# Shaping a minibinder against a Microbacterium monooxygenase

A lone arginine marks one end of the site, on an antibiotic biosynthesis monooxygenase from Microbacterium. From there a largely nonpolar helical surface runs past a neighbouring loop to an acidic far end.

Target sequence: MIVRVSEAHTIAGVEDEFVTLLLALVASFPTRYRGLLHHAVLVDQTNPRRVQYVSTWADEHALSEYAGPNWRSQPVTFPDEENFLVAPLALHHYSSVPIDTGT

Starting minibinder: NSSSSEEEEEEKKEILENFEEDLEEAKEETKKLVKGEDEEEYDYRFYFNLGKLFLRRFKGYDSKVVLEAFQEFLQSL

In silico complex, binder last:
Amino acid sequence: MIVRVSEAHTIAGVEDEFVTLLLALVASFPTRYRGLLHHAVLVDQTNPRRVQYVSTWADEHALSEYAGPNWRSQPVTFPDEENFLVAPLALHHYSSVPIDTGT
Amino acid sequence: NSSSSEEEEEEKKEILENFEEDLEEAKEETKKLVKGEDEEEYDYRFYFNLGKLFLRRFKGYDSKVVLEAFQEFLQSL
């Protein structure tokens, strides 16, 4: 399992509009991408301009189908998303290390 | 008023009730725009168009309340 974090830093005053459009973008992903296991839009509790789309994918093949062969460096965005941002999206990927206590 | 949270809930309810008619029109318009396109492209354009419609339709409302209404609306689909 691979966790993908796409982090946005918005222009002041457009935070809620940005999150609304981000929700609109990702709403169809569970039906479009079989390899998408979980996803969430996170808003920093003390800085509403810092927003993350966090998604969990089954494997690299799932990520390649989602974001193409250059998925490690290629964001998936809505049209004109860059107009909301002070900088390009920061994109990171993580191997998931399970915390399983067995119950 | 007694609570801003109560006012926000009333505003959200108004948004959701008013948007239900807009939803059927938005579905019709989206079907016309994406006719003959890939089904995956249709789903993407449909949800994105709904988001843009929501922002335009309720521009006079508190943007946070509009966002919360949109989030609740998506969960109802």

All structures and binding outcomes here are computed predictions, with no assay behind them. Each variant is built on the incumbent, the best design so far, and compared with it. Changed residues always belong to the binder, whose second and third helices face the target.

## Asp43 to His, Phe48 to Tyr, Leu55 to Phe, Leu67 to Met

Problem: Is this variant predicted to bind more poorly than the starting design?

Solution: Yes, far more poorly, with no reliable placement. Asp43 only grazes the target, but Phe48 originally packs against target Leu21, Phe78 and Pro79, while Leu55 and Leu67 cover the target helix around Thr20. Any of these changes could be responsible.

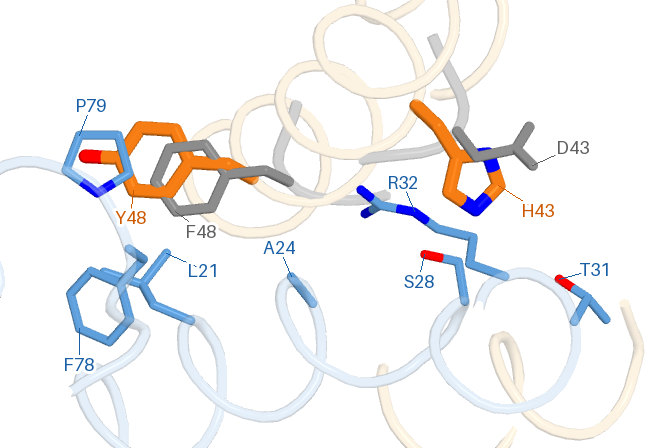
Phe48 to Tyr and Asp43 to His near target Leu21, Ser28 and Pro79, with old side chains gray, new ones orange and target residues blue. Dashes in these pictures mark polar contacts in a single prediction; the text goes by what most predictions agree on, which may be fewer bonds.

## Glu40 to Asp, Leu55 to Arg

Problem: Assess whether this pair damages predicted binding.

Solution: It does, severely, leaving no trustworthy pose. Glu40 merely brushes target Arg32, whereas Leu55 lies against target Glu17, Thr20 and Leu21. Arginine might pair with Glu17, but probably makes a poor cover for the leucine.

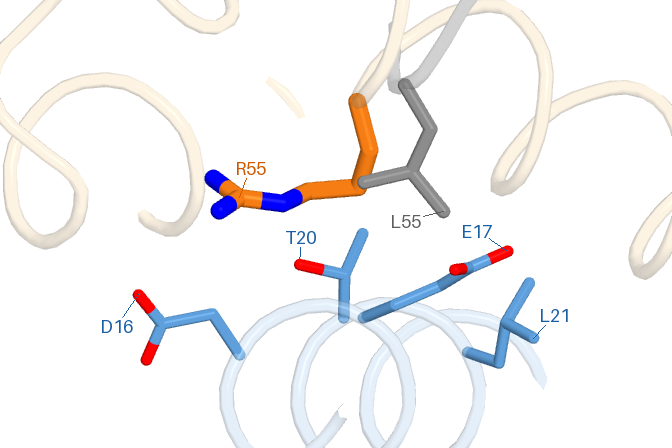
Leu55 to Arg beside target Glu17, Thr20 and Leu21.

## Glu40 to Leu, Leu55 to Phe

Problem: Assume both are introduced. Is binding predicted to drop?

Solution: Yes, steeply, and the pose is uncertain. Position 55 stays nonpolar, but a rigid ring may not fit where leucine meets target Thr20 and Leu21. The accompanying change prevents a firm verdict.

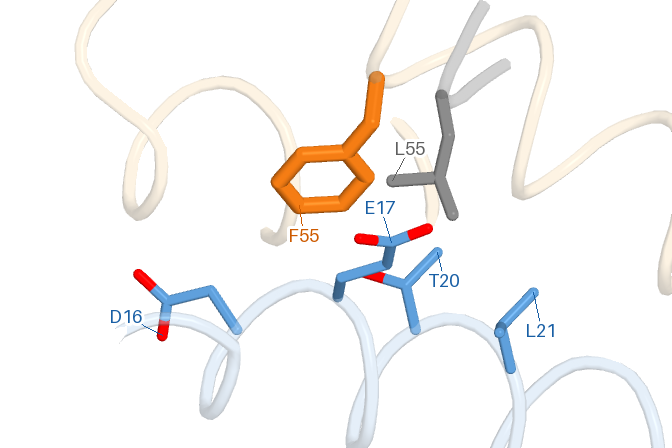
Leu55 to Phe beside target Glu17, Thr20 and Leu21.

## Glu40 to Gln, Leu67 to Phe

Problem: Is this variant a poorer predicted binder than the incumbent?

Solution: Yes, much poorer, without a dependable pose. Leu67, on the third helix, nestles against target Asp16, Val19 and Thr20. Phenylalanine may crowd them, although position 40 also loses its charge.

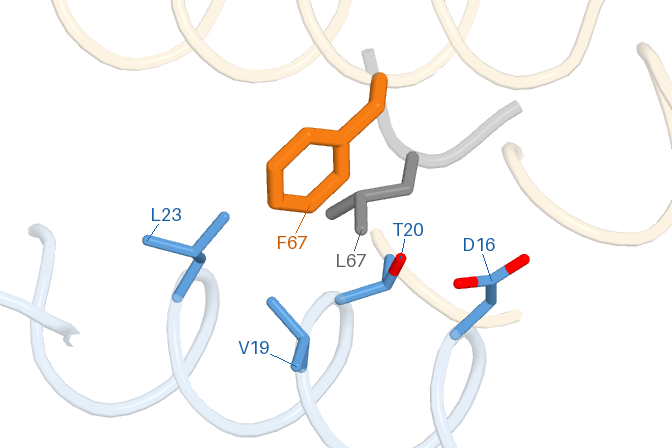
Leu67 to Phe beside target Asp16, Val19 and Thr20.

## Phe48 to Ile, Glu68 to Asn

Problem: Assess whether these changes harm modelled binding.

Solution: They don't; it improves. Isoleucine keeps target Pro79 but trades Leu21 and Phe78 for Ala24 and Leu25. Binder Glu40 gains a salt bridge to target Arg32, and binder Lys64 packs against target Asp16. Position 68 makes no lasting contact, so the smaller, branched side chain at 48 plausibly helps the helices seat. This variant becomes the incumbent.

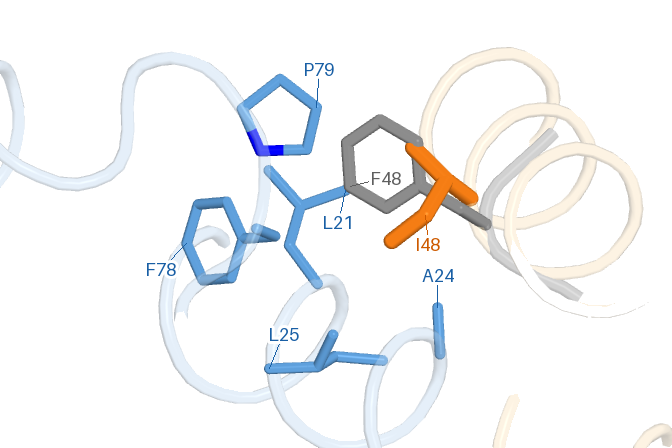
Phe48 to Ile among target Leu21, Ala24, Leu25, Phe78 and Pro79.

## Glu40 to Leu, Tyr44 to Leu, Leu67 to Ala, Phe70 to Val

Problem: With these in place, is binding predicted to fall?

Solution: Yes, sharply, and no credible pose emerges. Leucine cannot form Glu40's salt bridge. The other changes shrink side chains covering target Leu25 and Pro79 (Tyr44), Val19 and Thr20 (Leu67), and Leu23 and Ala24 (Phe70), probably removing too much packing.

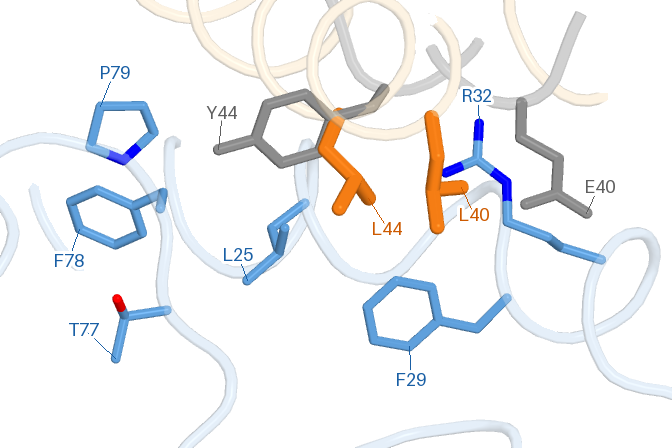
Tyr44 to Leu and Glu40 to Leu near target Leu25, Arg32 and Pro79.

## Asp43 to Leu, Lys52 to Phe

Problem: Is this variant expected to bind less well than the incumbent?

Solution: No, better. Lys52 scarcely reaches target Leu21 and Pro79, whereas phenylalanine packs against both, a natural match for nonpolar surfaces and the likelier cause. Position 43 still only skims target Ser28.

Binder Glu41 takes over the Arg32 salt bridge from Glu40, and Tyr44 gains target Phe29 and Arg32, while Tyr47 and Ile48 leave target Ala24. Both changes carry forward.

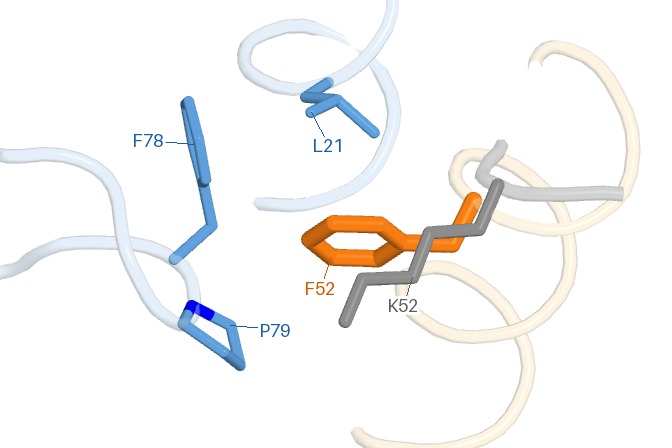
Lys52 to Phe beside target Leu21, Phe78 and Pro79.

## Leu43 to Lys, Arg45 to Tyr, Gly51 to Ala, Phe52 to Lys

Problem: Assess whether this set weakens predicted binding.

Solution: It does; binding suffers. Ala51 packs against target Leu21, but Lys52 only grazes it and leaves Pro79. Positions 43 and 45 offer little contact. Binder Glu41 loses its salt bridge, and binder Asp62 approaches the like-charged target Asp16. The result fits a useful ring at 52 without proving it.

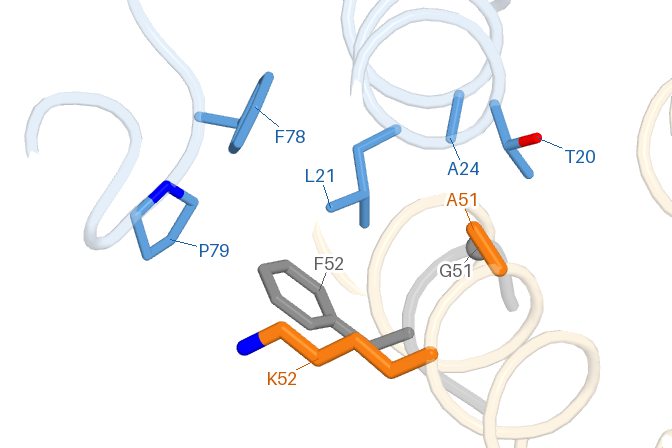
Gly51 to Ala and Phe52 to Lys near target Leu21, Ala24 and Pro79.

## Tyr47 to His, Lys64 to Arg

Problem: Suppose both are made. Is binding predicted to drop?

Solution: Yes, greatly. Position 47 shifts from target Ala27 and Ser28 to Ala24 and Ala27. Arg64 retains the backbone hydrogen bond to target Asp16 but loses the packing there. Binder Glu40's hydrogen bond to Arg32 and Phe70's contact with Leu23 also vanish, suggesting a broadly loosened interface.

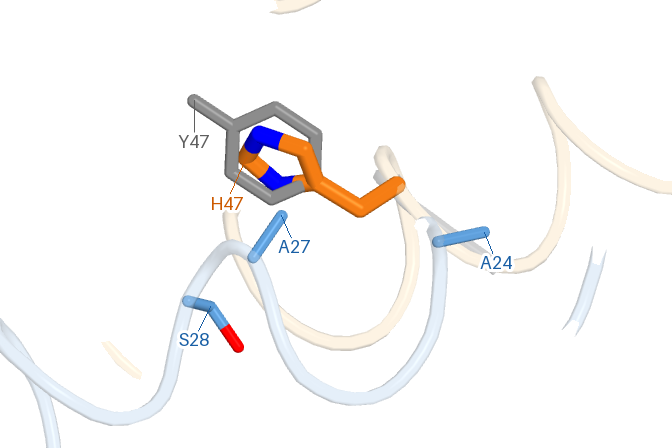
Tyr47 to His beside target Ala24, Ala27 and Ser28.

## Glu10 to Lys, Lys12 to Tyr, Lys31 to Arg, Phe73 to Val

Problem: Is this variant a weaker predicted binder than the incumbent?

Solution: No, a stronger one, and it takes over. None of these positions, three on the first helix and one on the third, steadily touches the target before or after. Binder Tyr47 regains target Ala24, but the contacts do not really explain the improvement.

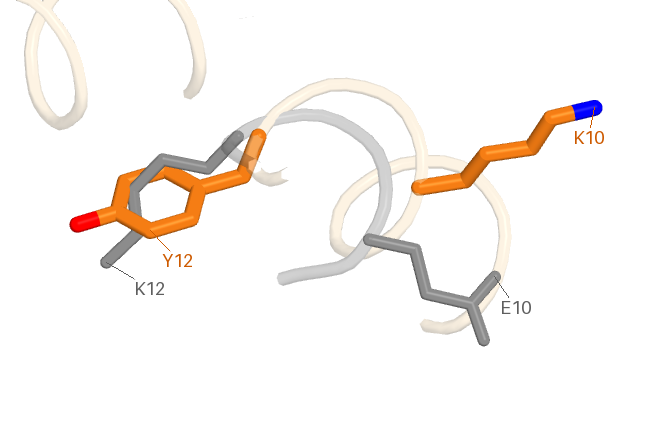
Glu10 to Lys and Lys12 to Tyr, with no target residue near enough to draw.

## Phe52 to Val, Leu74 to Lys

Problem: Assess whether this pair impairs modelled binding.

Solution: It does, heavily, leaving the placement unresolved. Valine has less reach toward target Leu21 and Pro79, and lysine brings charge where Leu74 covers target Leu23 and Ala27. Either could be costly.

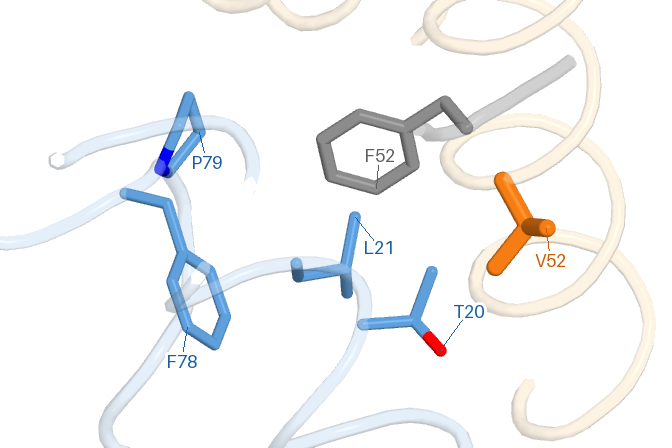
Phe52 to Val beside target Leu21 and Pro79.

## Glu40 to Tyr, Ile48 to Val

Problem: Assume these are introduced. Is binding expected to decline?

Solution: Yes, by a wide margin. Tyr40 lies against target Ser28 and Arg32 without the former backbone hydrogen bond, and binder Tyr44 loses Arg32. Val48 meets target Leu21 instead of Leu25 and Pro79. The added ring or the shortened side chain may unsettle the helix.

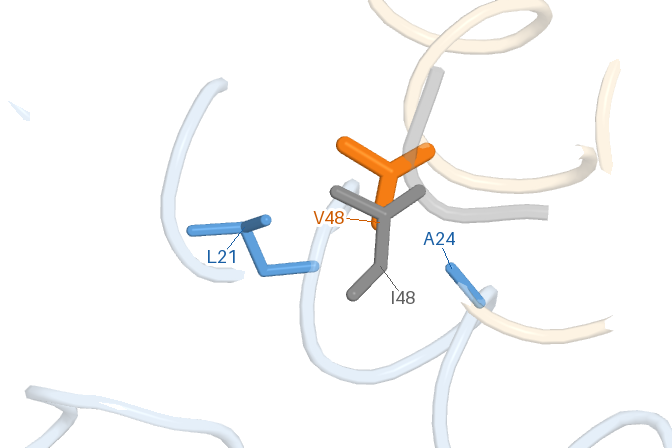
Ile48 to Val near target Leu21 and Ala24, with the old binder overlaid on the new pose.

## Lys64 to Asn, Phe70 to Asp

Problem: Is this variant predicted to be the poorer binder?

Solution: Yes, by far, with no convincing pose. Asparagine cannot make the salt bridge Lys64 now forms with target Asp16. Aspartate replaces a ring covering target Thr20, Leu23 and Ala24, where burying charge should be expensive.

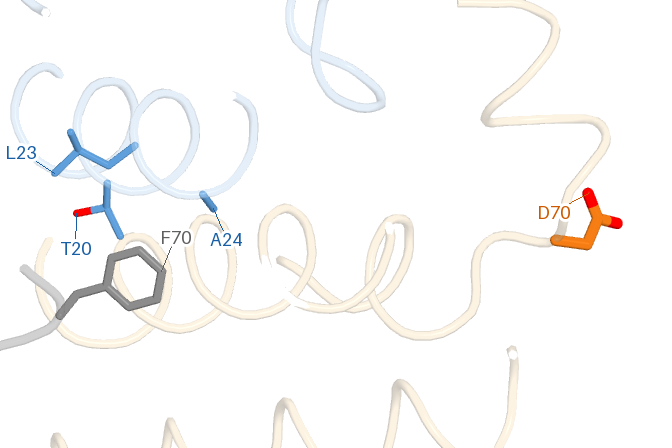
Phe70 to Asp near target Thr20, Leu23 and Ala24, with the variant overlaid on the earlier pose.

## Tyr47 to His, Lys64 to Arg

Problem: Assess whether this pair damages the present incumbent's predicted binding.

Solution: It doesn't; binding is stable, and the incumbent stays. His47 keeps target Ala27 while giving up Ala24 and Ser28. Arg64 preserves the hydrogen bond, packing and salt bridge at target Asp16. The same pair fared far worse earlier, so tolerance apparently depends on the surrounding design.

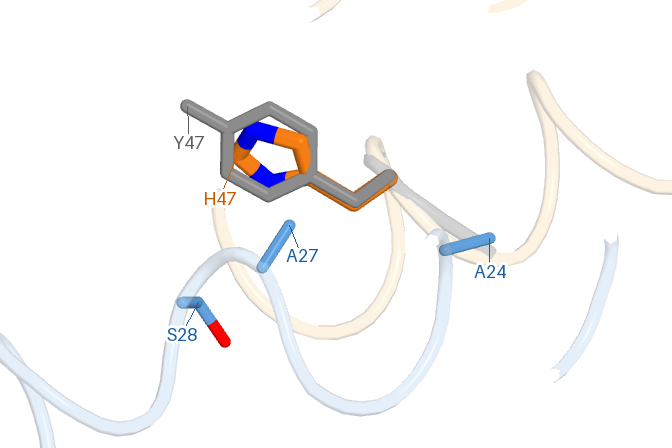
Tyr47 to His beside target Ala24, Ala27 and Ser28.

## Tyr47 to Phe, Lys64 to Ser

Problem: Given these changes, is binding predicted to drop?

Solution: Yes, drastically, and the pose is unreliable. Position 47, facing target Ala24, Ala27 and Ser28, loses only a hydroxyl. Serine lacks lysine's reach and charge for target Asp16, making it the stronger suspect.

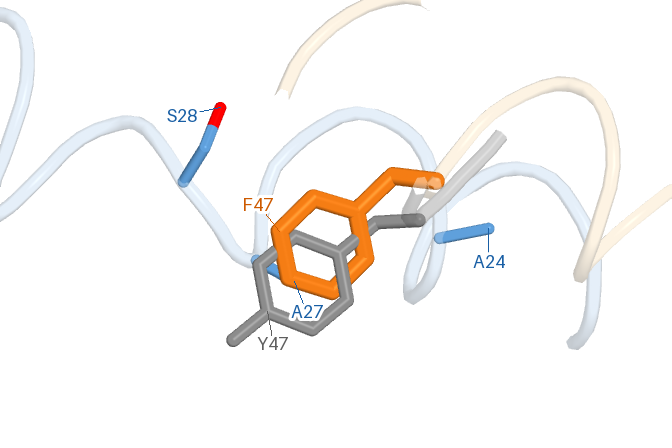
Tyr47 to Phe near target Ala24, Ala27 and Ser28, with the variant overlaid on the earlier pose.

## Ser2 to Asn, Glu40 to Leu

Problem: Is this variant a poorer predicted binder than the incumbent?

Solution: No, about equivalent, and it is not adopted. Position 2 has no steady contact. Leu40 keeps the backbone hydrogen bond to target Arg32 and adds packing against Thr31, so charge at 40 seems dispensable here.

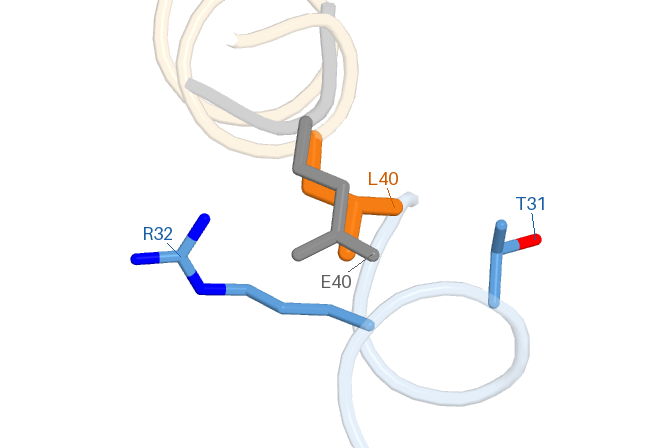
Glu40 to Leu beside target Thr31 and Arg32.

## Tyr47 to His, Glu72 to Lys

Problem: Assess whether these changes hurt modelled binding.

Solution: They don't; it holds steady, and the incumbent remains. Histidine again retains only target Ala27, apparently enough in this design. The charge reversal at 72 lies outside the interface.

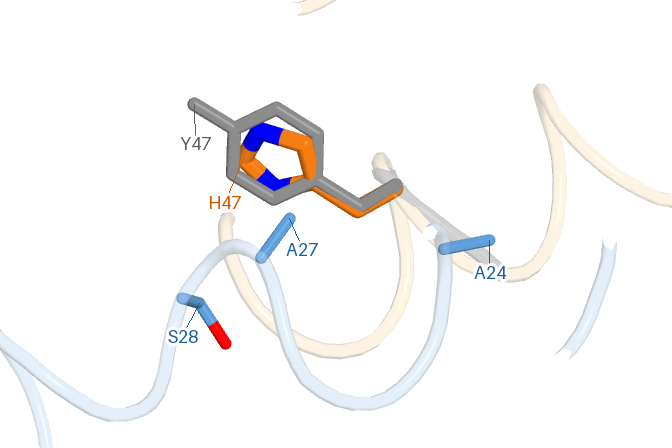
Tyr47 to His beside target Ala24, Ala27 and Ser28.

## Glu40 to Leu, Lys64 to Arg

Problem: Assume both are introduced. Is binding predicted to fall?

Solution: No, it should stay level, so neither is kept. Arginine reproduces lysine's interactions with target Asp16. Binder Leu40 and Leu43 both pack against target Thr31, without evident benefit.

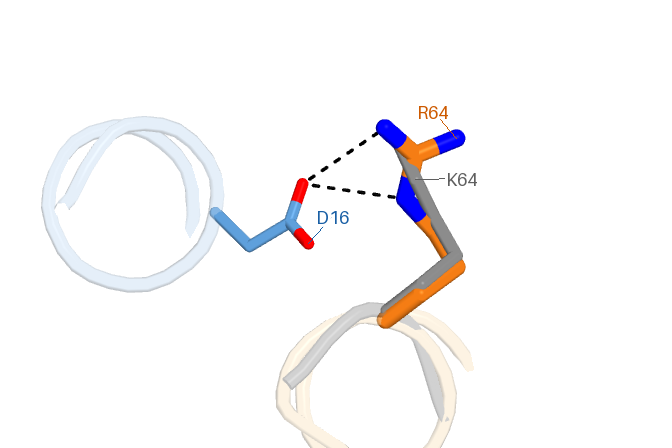
Lys64 to Arg beside target Asp16.

## Phe19 to Ser, Tyr47 to His

Problem: Is this variant expected to bind more poorly?

Solution: No, about equally, leaving the incumbent in place. Position 19, on the first helix, has no lasting target contact, and the smaller ring at 47 once more rests on target Ala27 alone.

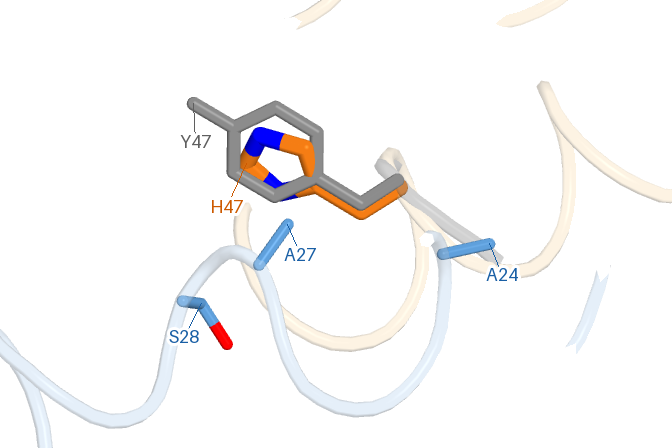
Tyr47 to His beside target Ala24, Ala27 and Ser28.

## What this target wants from a binder

The best design carries Glu10 to Lys, Lys12 to Tyr, Lys31 to Arg, Asp43 to Leu, Phe48 to Ile, Lys52 to Phe, Glu68 to Asn and Phe73 to Val. It is predicted to bind far better than the start, through a confidently modelled interface.

Final sequence: NSSSSEEEEKEYKEILENFEEDLEEAKEETRKLVKGEDEEEYLYRFYINLGFLFLRRFKGYDSKVVLNAFQEVLQSL

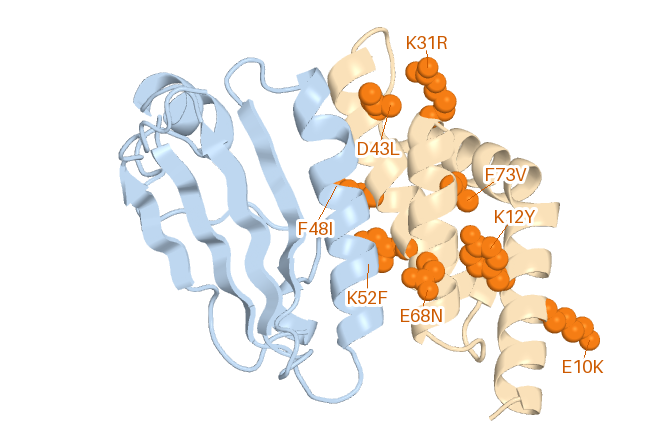
The final complex, with the target pale blue, the binder pale orange and side chains differing from the start as orange spheres.

The predictions favor a nonpolar middle. On the binder's second helix, Tyr44 and Ile48 cover target Leu25, Phe52 spans Leu21 and Pro79, and Leu55 meets Thr20 and Leu21. On the third, Leu67, Phe70 and Leu74 follow the target helix from Val19 to Ala27.

They also favor complementary charge at both ends: binder Glu41 for target Arg32, and lysine at 64 for target Asp16, supported by Ser63's hydrogen bond. In the final background, Arg64, His47 and Leu40 are tolerated.

Although combined changes blur individual blame, the predictions argue against charge at 52, 55, 70 or 74, rings at 55 or 67, shrinking the final design's central side chains, and short neutral residues at 64.